# Fitting a minibinder to the helical face of a WXG100 protein

A long, largely nonpolar surface poses a problem of fit: a binder must cover aliphatic and aromatic side chains without leaving nearby polar groups stripped of water and unpaired. Here that surface spans the helices and connecting loop of a WXG100 family type VII secretion target from Actinomycetes.

Target sequence: MAFKGADTEQLRGLASKLNSESSTIKGIVSQLTSAVSSVNWQGPDATRFKEDWNSNHVKALNTVAEALSAAATAANKNASEQDSASG

Starting minibinder, 68 residues: MTMKEFEKKIEKIAEENEDSPKALADKALDLWYEFQEEHDDDSASKALAKLFSIIVKNIPKVIKKLLD

Predicted complex (target, then binder):
């Protein structure tokens, strides 16, 4: 995804939103991990759920959060390049 | 509240907050903490699994929309 012809304010707005969503996703992972840890749930269903959460969903969500942060960095870099070109 | 009432409210929360993963998660967890006070660990755990499914499904939808 690229904002061709967009001004630097639009690019910085996108970067801010991408960083905000990255932080939000990491916060959600923390909140959900805390919730599952607070419940006294035992047995094979509980073990499978906790393993699935910690091994699959946490990894996938952190990967998305990191990708959003990287996209924000790229958007900020594009905005800085446009400022220099207009300068 | 009953399990049926919880499920109904969680679906409404998901529908009303489909554009905000943070608002959805905050409201869904608040509802679940209320639910677990009235229920045994088995029921609270099933409700939590439902909540997890809804939140996890919401995030890719919001990200796709953000990137469009």
């Amino acid at each position: 995804m690229a904002f061709k012809g967009a001004d630097t304010e639009q690019l910085r707005g996108l970067a801010s939103k991408l960083n905000s969503e990255s932080s939000t996703i990491k916060g959600i992972v923390s909140q959900l991990t805390s919730a599952v840890s607070s419940v006294n749930w035992q047995g094979p269903d509980a073990t499978r759920f906790k393993e699935d959460w910690n091994s699959n969903h946490v990894k996938a969500l952190n990967t998305v959060a990191e990708a959003l942060s990287a996209a924000a960095t790229a958007a900020n870099k594009n905005a800085s390049e446009q400022d220099s070109a207009s300068g | 509240m009953t399990m049926k009432e919880f499920e109904k409210k969680i679906e409404k929360i998901a529908e009303e907050n489909e554009d905000s993963p943070k608002a959805l998660a905050d409201k869904a967890l608040d509802l679940w903490y209320e639910f677990q006070e009235e229920h045994d660990d088995d029921s609270a755990s099933k409700a939590l699994a439902k909540l997890f499914s809804i939140i996890v499904k919401n995030i890719p939808k919001v990200i796709k929309k953000l990137l469009d």

All structures and outcomes below are computed predictions, plausible but untested by experiment. Each trial mutates the baseline, the best design so far. Residues belong to the binder unless labelled as the target's.

## Trial 1

Together, D26->T, W32->M, L48->M and F52->M make predicted binding far weaker. In the baseline, D26 hydrogen-bonds to target Q31, while the other three cover nonpolar residues, including target V36, V39 and W53. The mutant cannot be placed reliably, and no single mutation can be blamed.

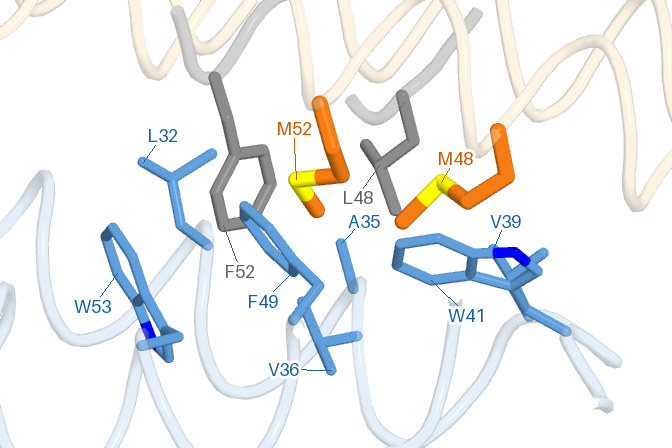
F52->M and L48->M near target V36, F49 and W53, with old side chains gray, new ones orange and target residues blue. Here and below, any dashes link polar atoms that lie close in one sampled model; the discussion ignores those that don't recur across predictions.

## Trial 2

Carrying P21->S and L67->M, the modelled complex appears more stable than the baseline. On helix 2, proline only grazes target E21, whereas serine hydrogen-bonds to it, a plausible source of the gain. Position 67 remains in light contact, and the two effects are not separated. Both mutations are kept.

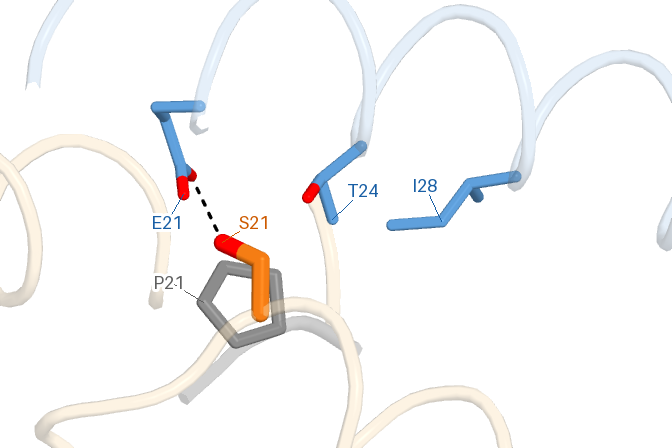
P21->S beside target E21, T24 and I28.

## Trial 3

Against the target, D26->R and S45->D make for a far worse predicted binder, with no dependable binding geometry. Arginine reverses the charge beside target Q31, and aspartate puts a charge where serine meets target W41 and A46. Either could be costly.

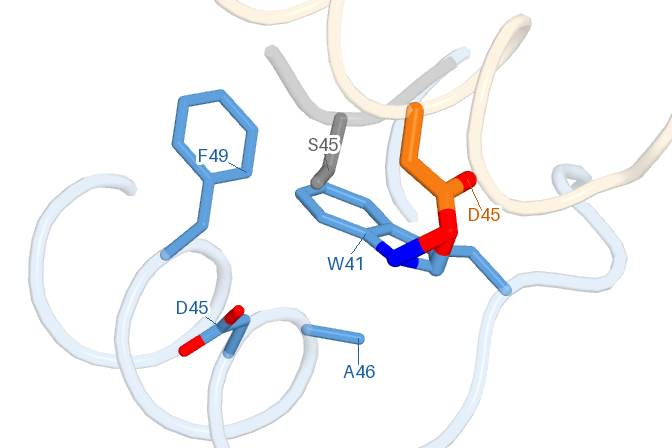
S45->D near target W41, D45, A46 and F49.

## Trial 4

For D42->Y with I59->A, the prediction is a large regression from the baseline. Tyrosine replaces a like-charge encounter with target D45 by packing and a hydrogen bond. Alanine, however, loses isoleucine's contact with target I25, which may outweigh that apparent benefit.

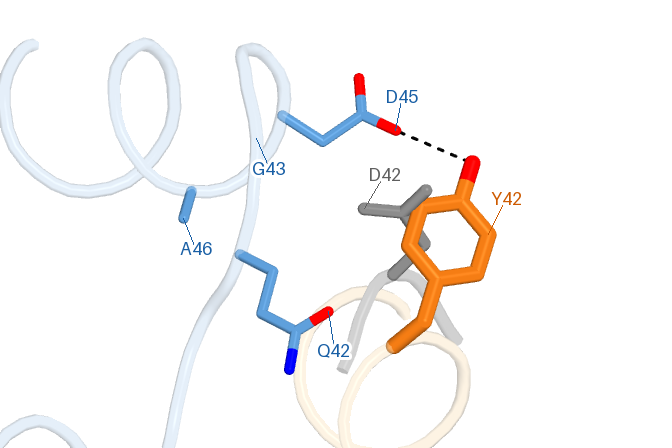
D42->Y near target Q42, D45 and A46.

## Trial 5

Y33->D, S45->M, A49->I and F52->W make predicted binding stronger. Along helix 3, M45 adds contact with target F49, I49 extends to target W53 and H57, and W52 hydrogen-bonds to the backbone of target H57. D33 gives up tyrosine's contacts with target A35. Fuller coverage of the aromatic patch probably explains the collective gain, and all four enter the baseline.

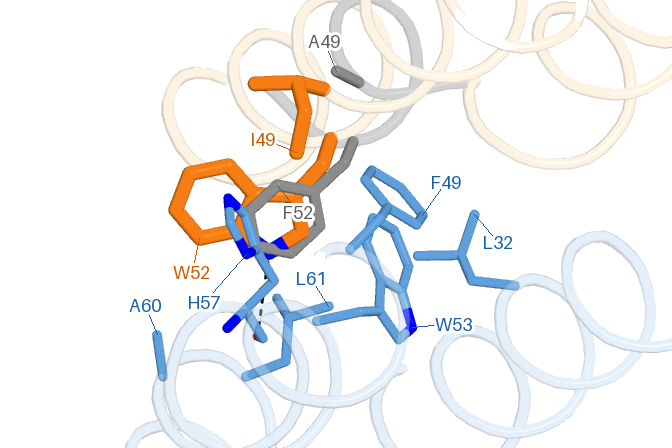
F52->W and A49->I against target F49, W53 and H57.

## Trial 6

With W52->I, the modelled complex appears about as stable as the baseline. Isoleucine keeps contact with target W53 but trades target H57 and L61 for target L32 and F49. Alternative nonpolar packing apparently compensates for the lost ring and its hydrogen bond. W52 stays.

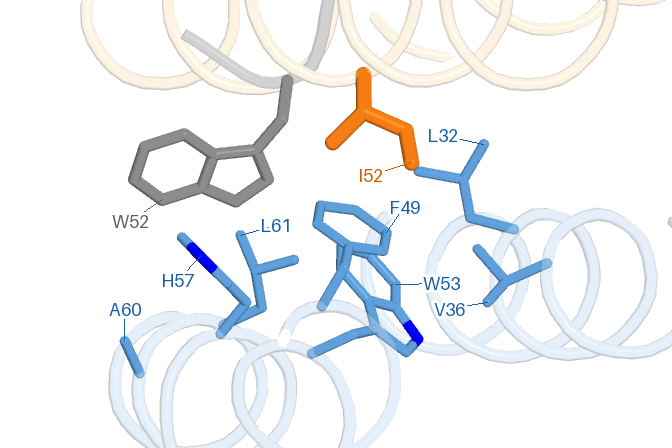
W52->I among target L32, F49, W53 and H57.

## Trial 7

D41->W and M67->V make for a much poorer predicted binder. The new tryptophan still touches target W41 but lacks aspartate's hydrogen bond to it, and the shorter valine scarcely reaches target L14. Both ends of helix 3 may therefore be less secure.

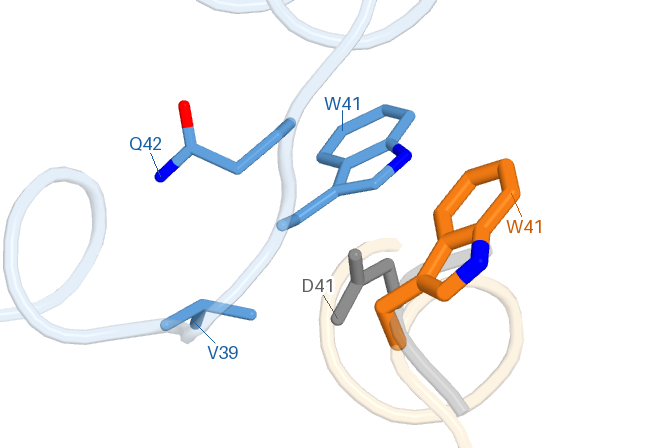
Binder D41->W beside target V39, W41 and Q42.

## Trial 8

The combination of W32->F, D41->M, A44->V and L48->M is a predicted step down from the baseline. M48 spreads over more nonpolar surface, but target W41 loses its packing with positions 32 and 44 and its hydrogen bond with position 41. Extra contact elsewhere seemingly cannot repay that loss.

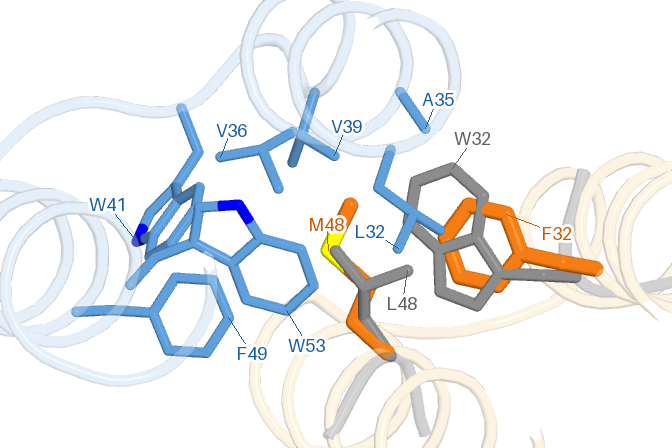
L48->M and W32->F near target A35, V36, W41 and W53.

## Trial 9

A25->S, D41->S, L48->Q and I63->V make computed binding much weaker, leaving no trustworthy structure of the complex. Polar groups replace the nonpolar partners of target I28 and W53, and may be costly to bury. The partners of target W41 and L68 also shrink, so the cause is unresolved.

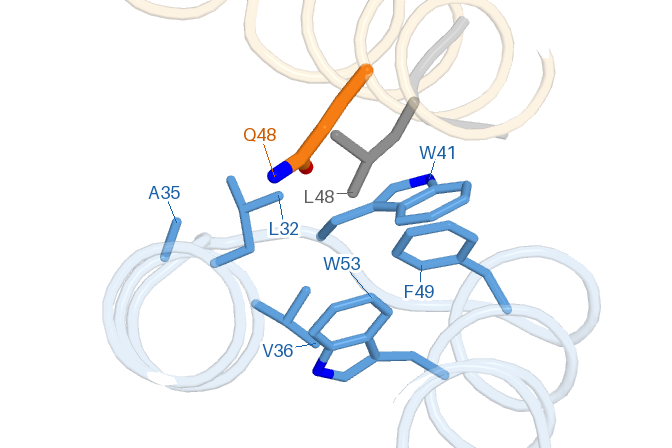
L48->Q near target V36, F49 and W53.

## Trial 10

Carrying D41->G, the modelled complex appears less stable than the baseline. Glycine merely brushes the target loop, the hydrogen bond to target W41 disappears, and W32 and A44 lose that tryptophan too. This isolated mutation suggests that aspartate helps organize the surrounding packing.

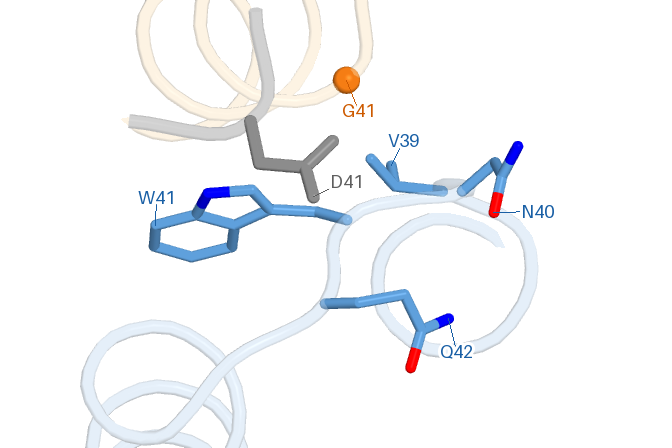
D41->G beside target V39, N40 and W41.

## Trial 11

Against the target, L29->I makes for a better predicted binder. Both isomers rest against target Q31 and L32, while farther along helix 2, Q36 gains contact with target V39. Branching nearer the backbone may subtly adjust the fit, though the contacts do not settle why. I29 joins the baseline.

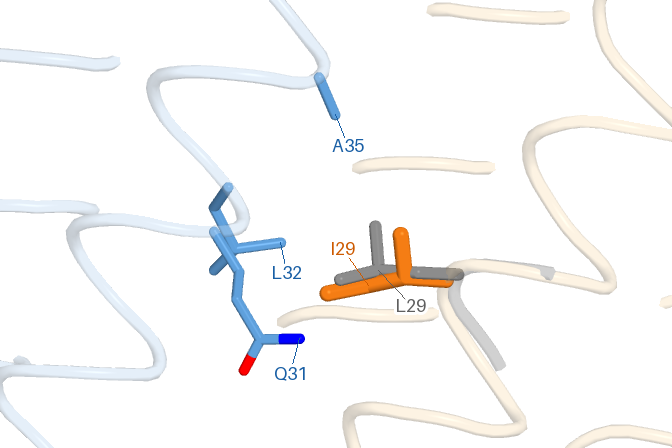
L29->I against target Q31, L32 and A35.

## Trial 12

For W32->M, Q36->Y, M45->F and I63->V, the computed result is a steep regression. The original residues at 32, 36 and 45 collectively hold target V39 and W41, and I63 meets target L68. Their replacements may fit poorly, but the mutant's placement is too uncertain to tell.

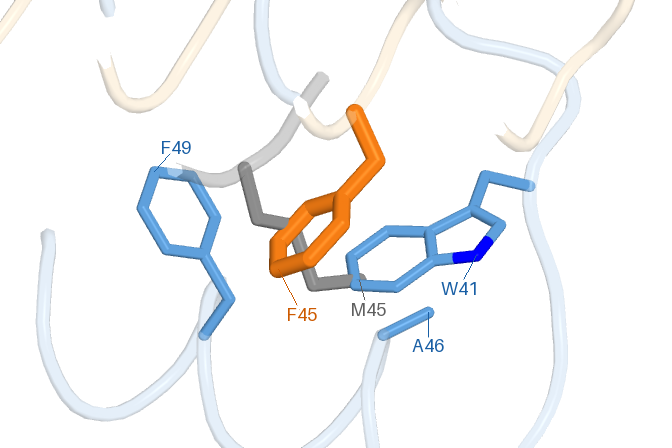
M45->F near target W41, A46 and F49.

## Trial 13

D42->K and V56->I make predicted binding far weaker. Position 42 has no consistent target partner before or after, and isoleucine firms up contact with target L61. These local contacts do not explain the decline, although elsewhere target W41 loses W32's packing and D41's hydrogen bond.

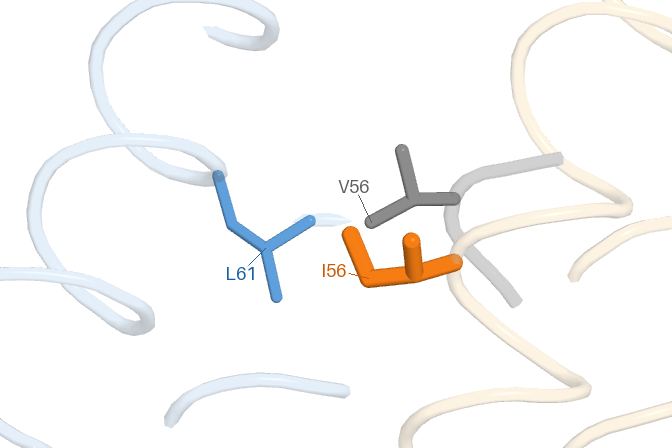
V56->I beside target L61.

## Trial 14

With E37->K and D42->K, the modelled complex appears far less stable than the baseline. Neither acidic residue steadily contacts the target. K42 now lies against target W41, but W32 loses that contact and D26 its hydrogen bond to target Q31. The charge reversals may thus act indirectly.

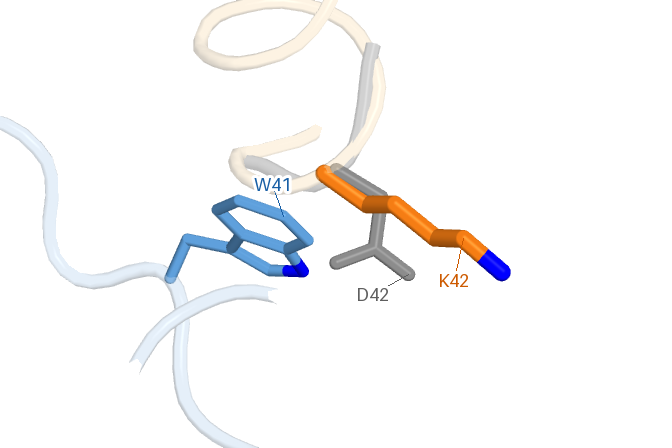
D42->K beside target W41, with the old binder superimposed on the new pose.

## Trial 15

Q36->K makes for a far worse predicted binder. Lysine exchanges glutamine's packing against target V39 for a hydrogen bond to target S38. Meanwhile, target W41 loses its hydrogen bond with D41 and its packing with W32 and A44. The new bond apparently comes at the expense of a more valuable arrangement.

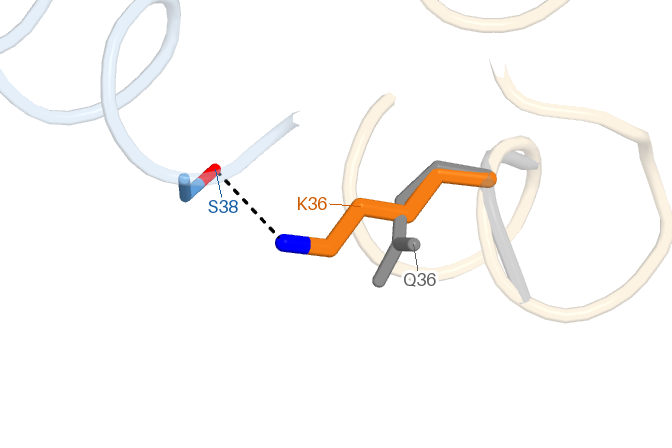
Q36->K beside target S38, with the old binder overlaid on the new pose.

## Trial 16

Together, D26->Q, L48->I, P60->L and I63->V give a large predicted regression. Q26 loses the hydrogen bond to target Q31, and position 48 moves from target F49 and W53 to target A35 and V36 as the binder shifts. V63 still meets target L68, and position 60 still lacks a steady partner. The individual costs cannot be separated.

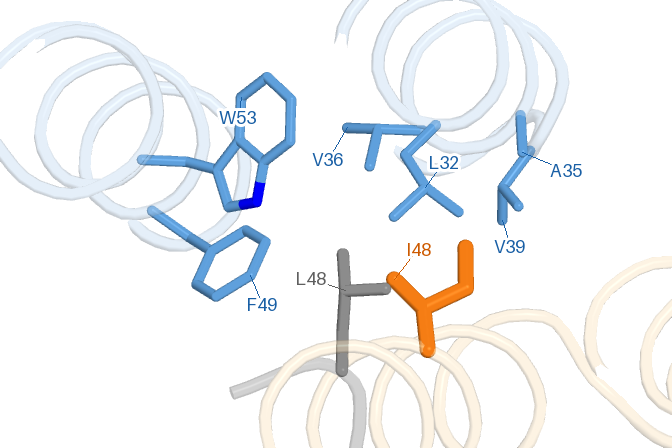
L48->I among target A35, V36, F49 and W53.

## Trial 17

D26->N, W52->I, I63->A and M67->L make computed binding much weaker. The binder moves, N26 loses target Q31, and L67 leaves target L14 to join A63 at target L68. I52 repacks as in trial 6, where it is roughly neutral, so the other mutations are likelier causes.

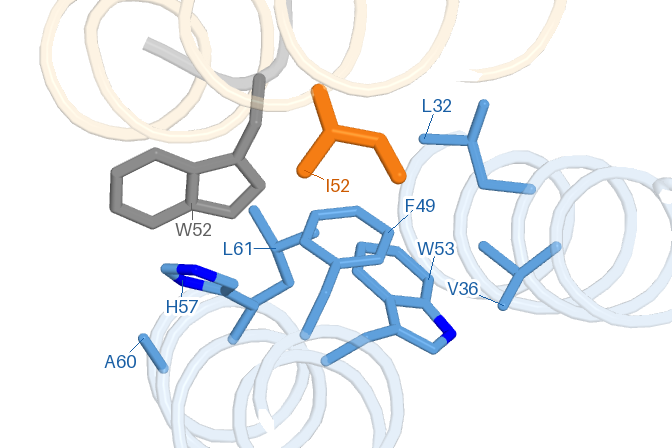
W52->I near target L32, F49, W53 and L61.

## Trial 18

Carrying I59->V, the modelled complex appears far less stable than the baseline. Isoleucine sits against target I25 and V64, whereas valine, one carbon smaller, only skims them. Distant contacts with target Q31 and W41 also lapse. Consistent with the alanine in trial 4, reach seems to matter here.

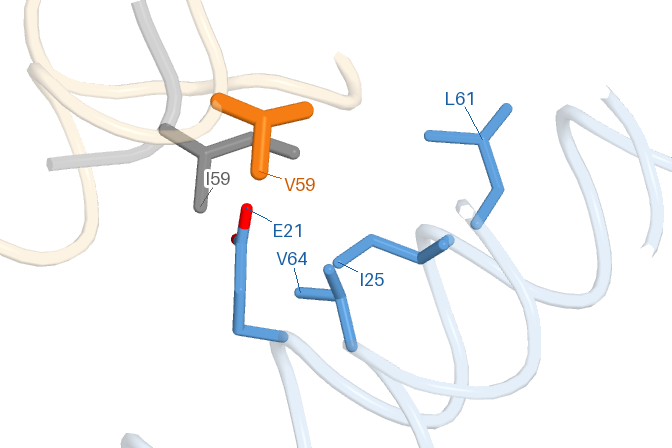
I59->V near target I25, L61 and V64.

## Trial 19

Against the target, I63->A makes for a far worse predicted binder. Alanine still touches target L68, but the binder shifts, and D26, W32 and Q36 lose contacts. Closing the gap left by isoleucine may pull the remaining interface out of alignment.

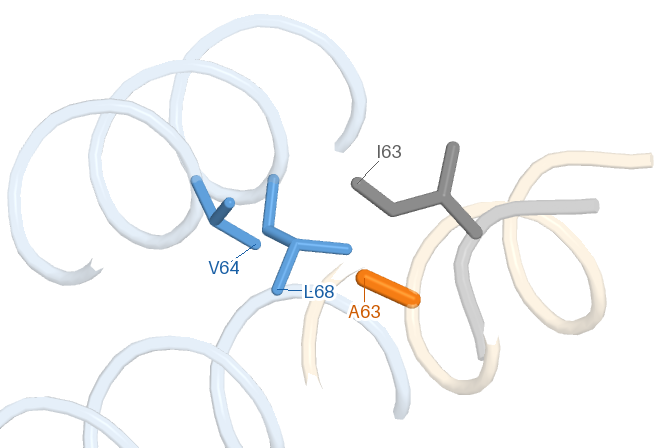
I63->A near target V64 and L68, with the old binder superimposed on the new pose.

## What the target wants from a binder

The best design is that of trial 11, which carries P21->S, L29->I, Y33->D, S45->M, A49->I, F52->W and L67->M. It is predicted to bind far better than the start, through a confidently modelled interface.

Final sequence: MTMKEFEKKIEKIAEENEDSSKALADKAIDLWDEFQEEHDDDSAMKALIKLWSIIVKNIPKVIKKLMD

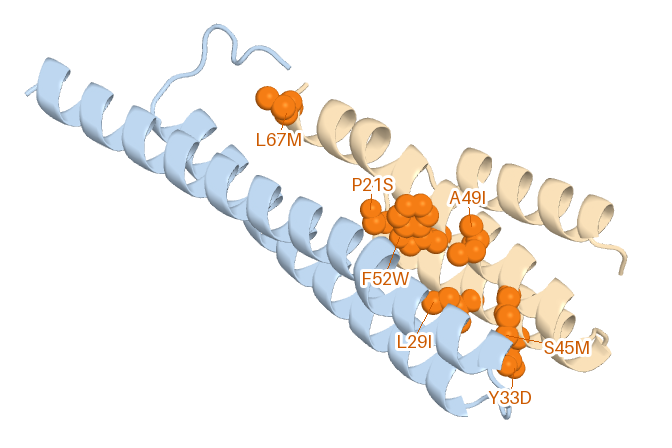
The final complex, with the target pale blue, the binder pale orange and side chains that differ from the start as orange spheres.

The predictions favor substantial nonpolar side chains along helix 3. M45, L48, I49 and W52 cover the aromatic patch around target F49 and W53, with isoleucine also tolerated at 52. I59 meets target I25 and V64, and I63 meets target L68; shortening either alone carries a large predicted cost.

On helix 2, they favor isoleucine over leucine at 29, alongside hydrogen-bonding partners for target E21 and Q31, supplied by S21 and D26, though neither of those is tested alone. At the target loop, they favor W32, D41 and A44 gathered around target W41, with aspartate providing a hydrogen bond and Q36 resting against target V39.

They disfavor glycine at 41, lysine at 36 and, on the weaker evidence of combined mutations, lysine at 42, aspartate at 45 and glutamine at 48. A new contact is best judged by what it displaces elsewhere.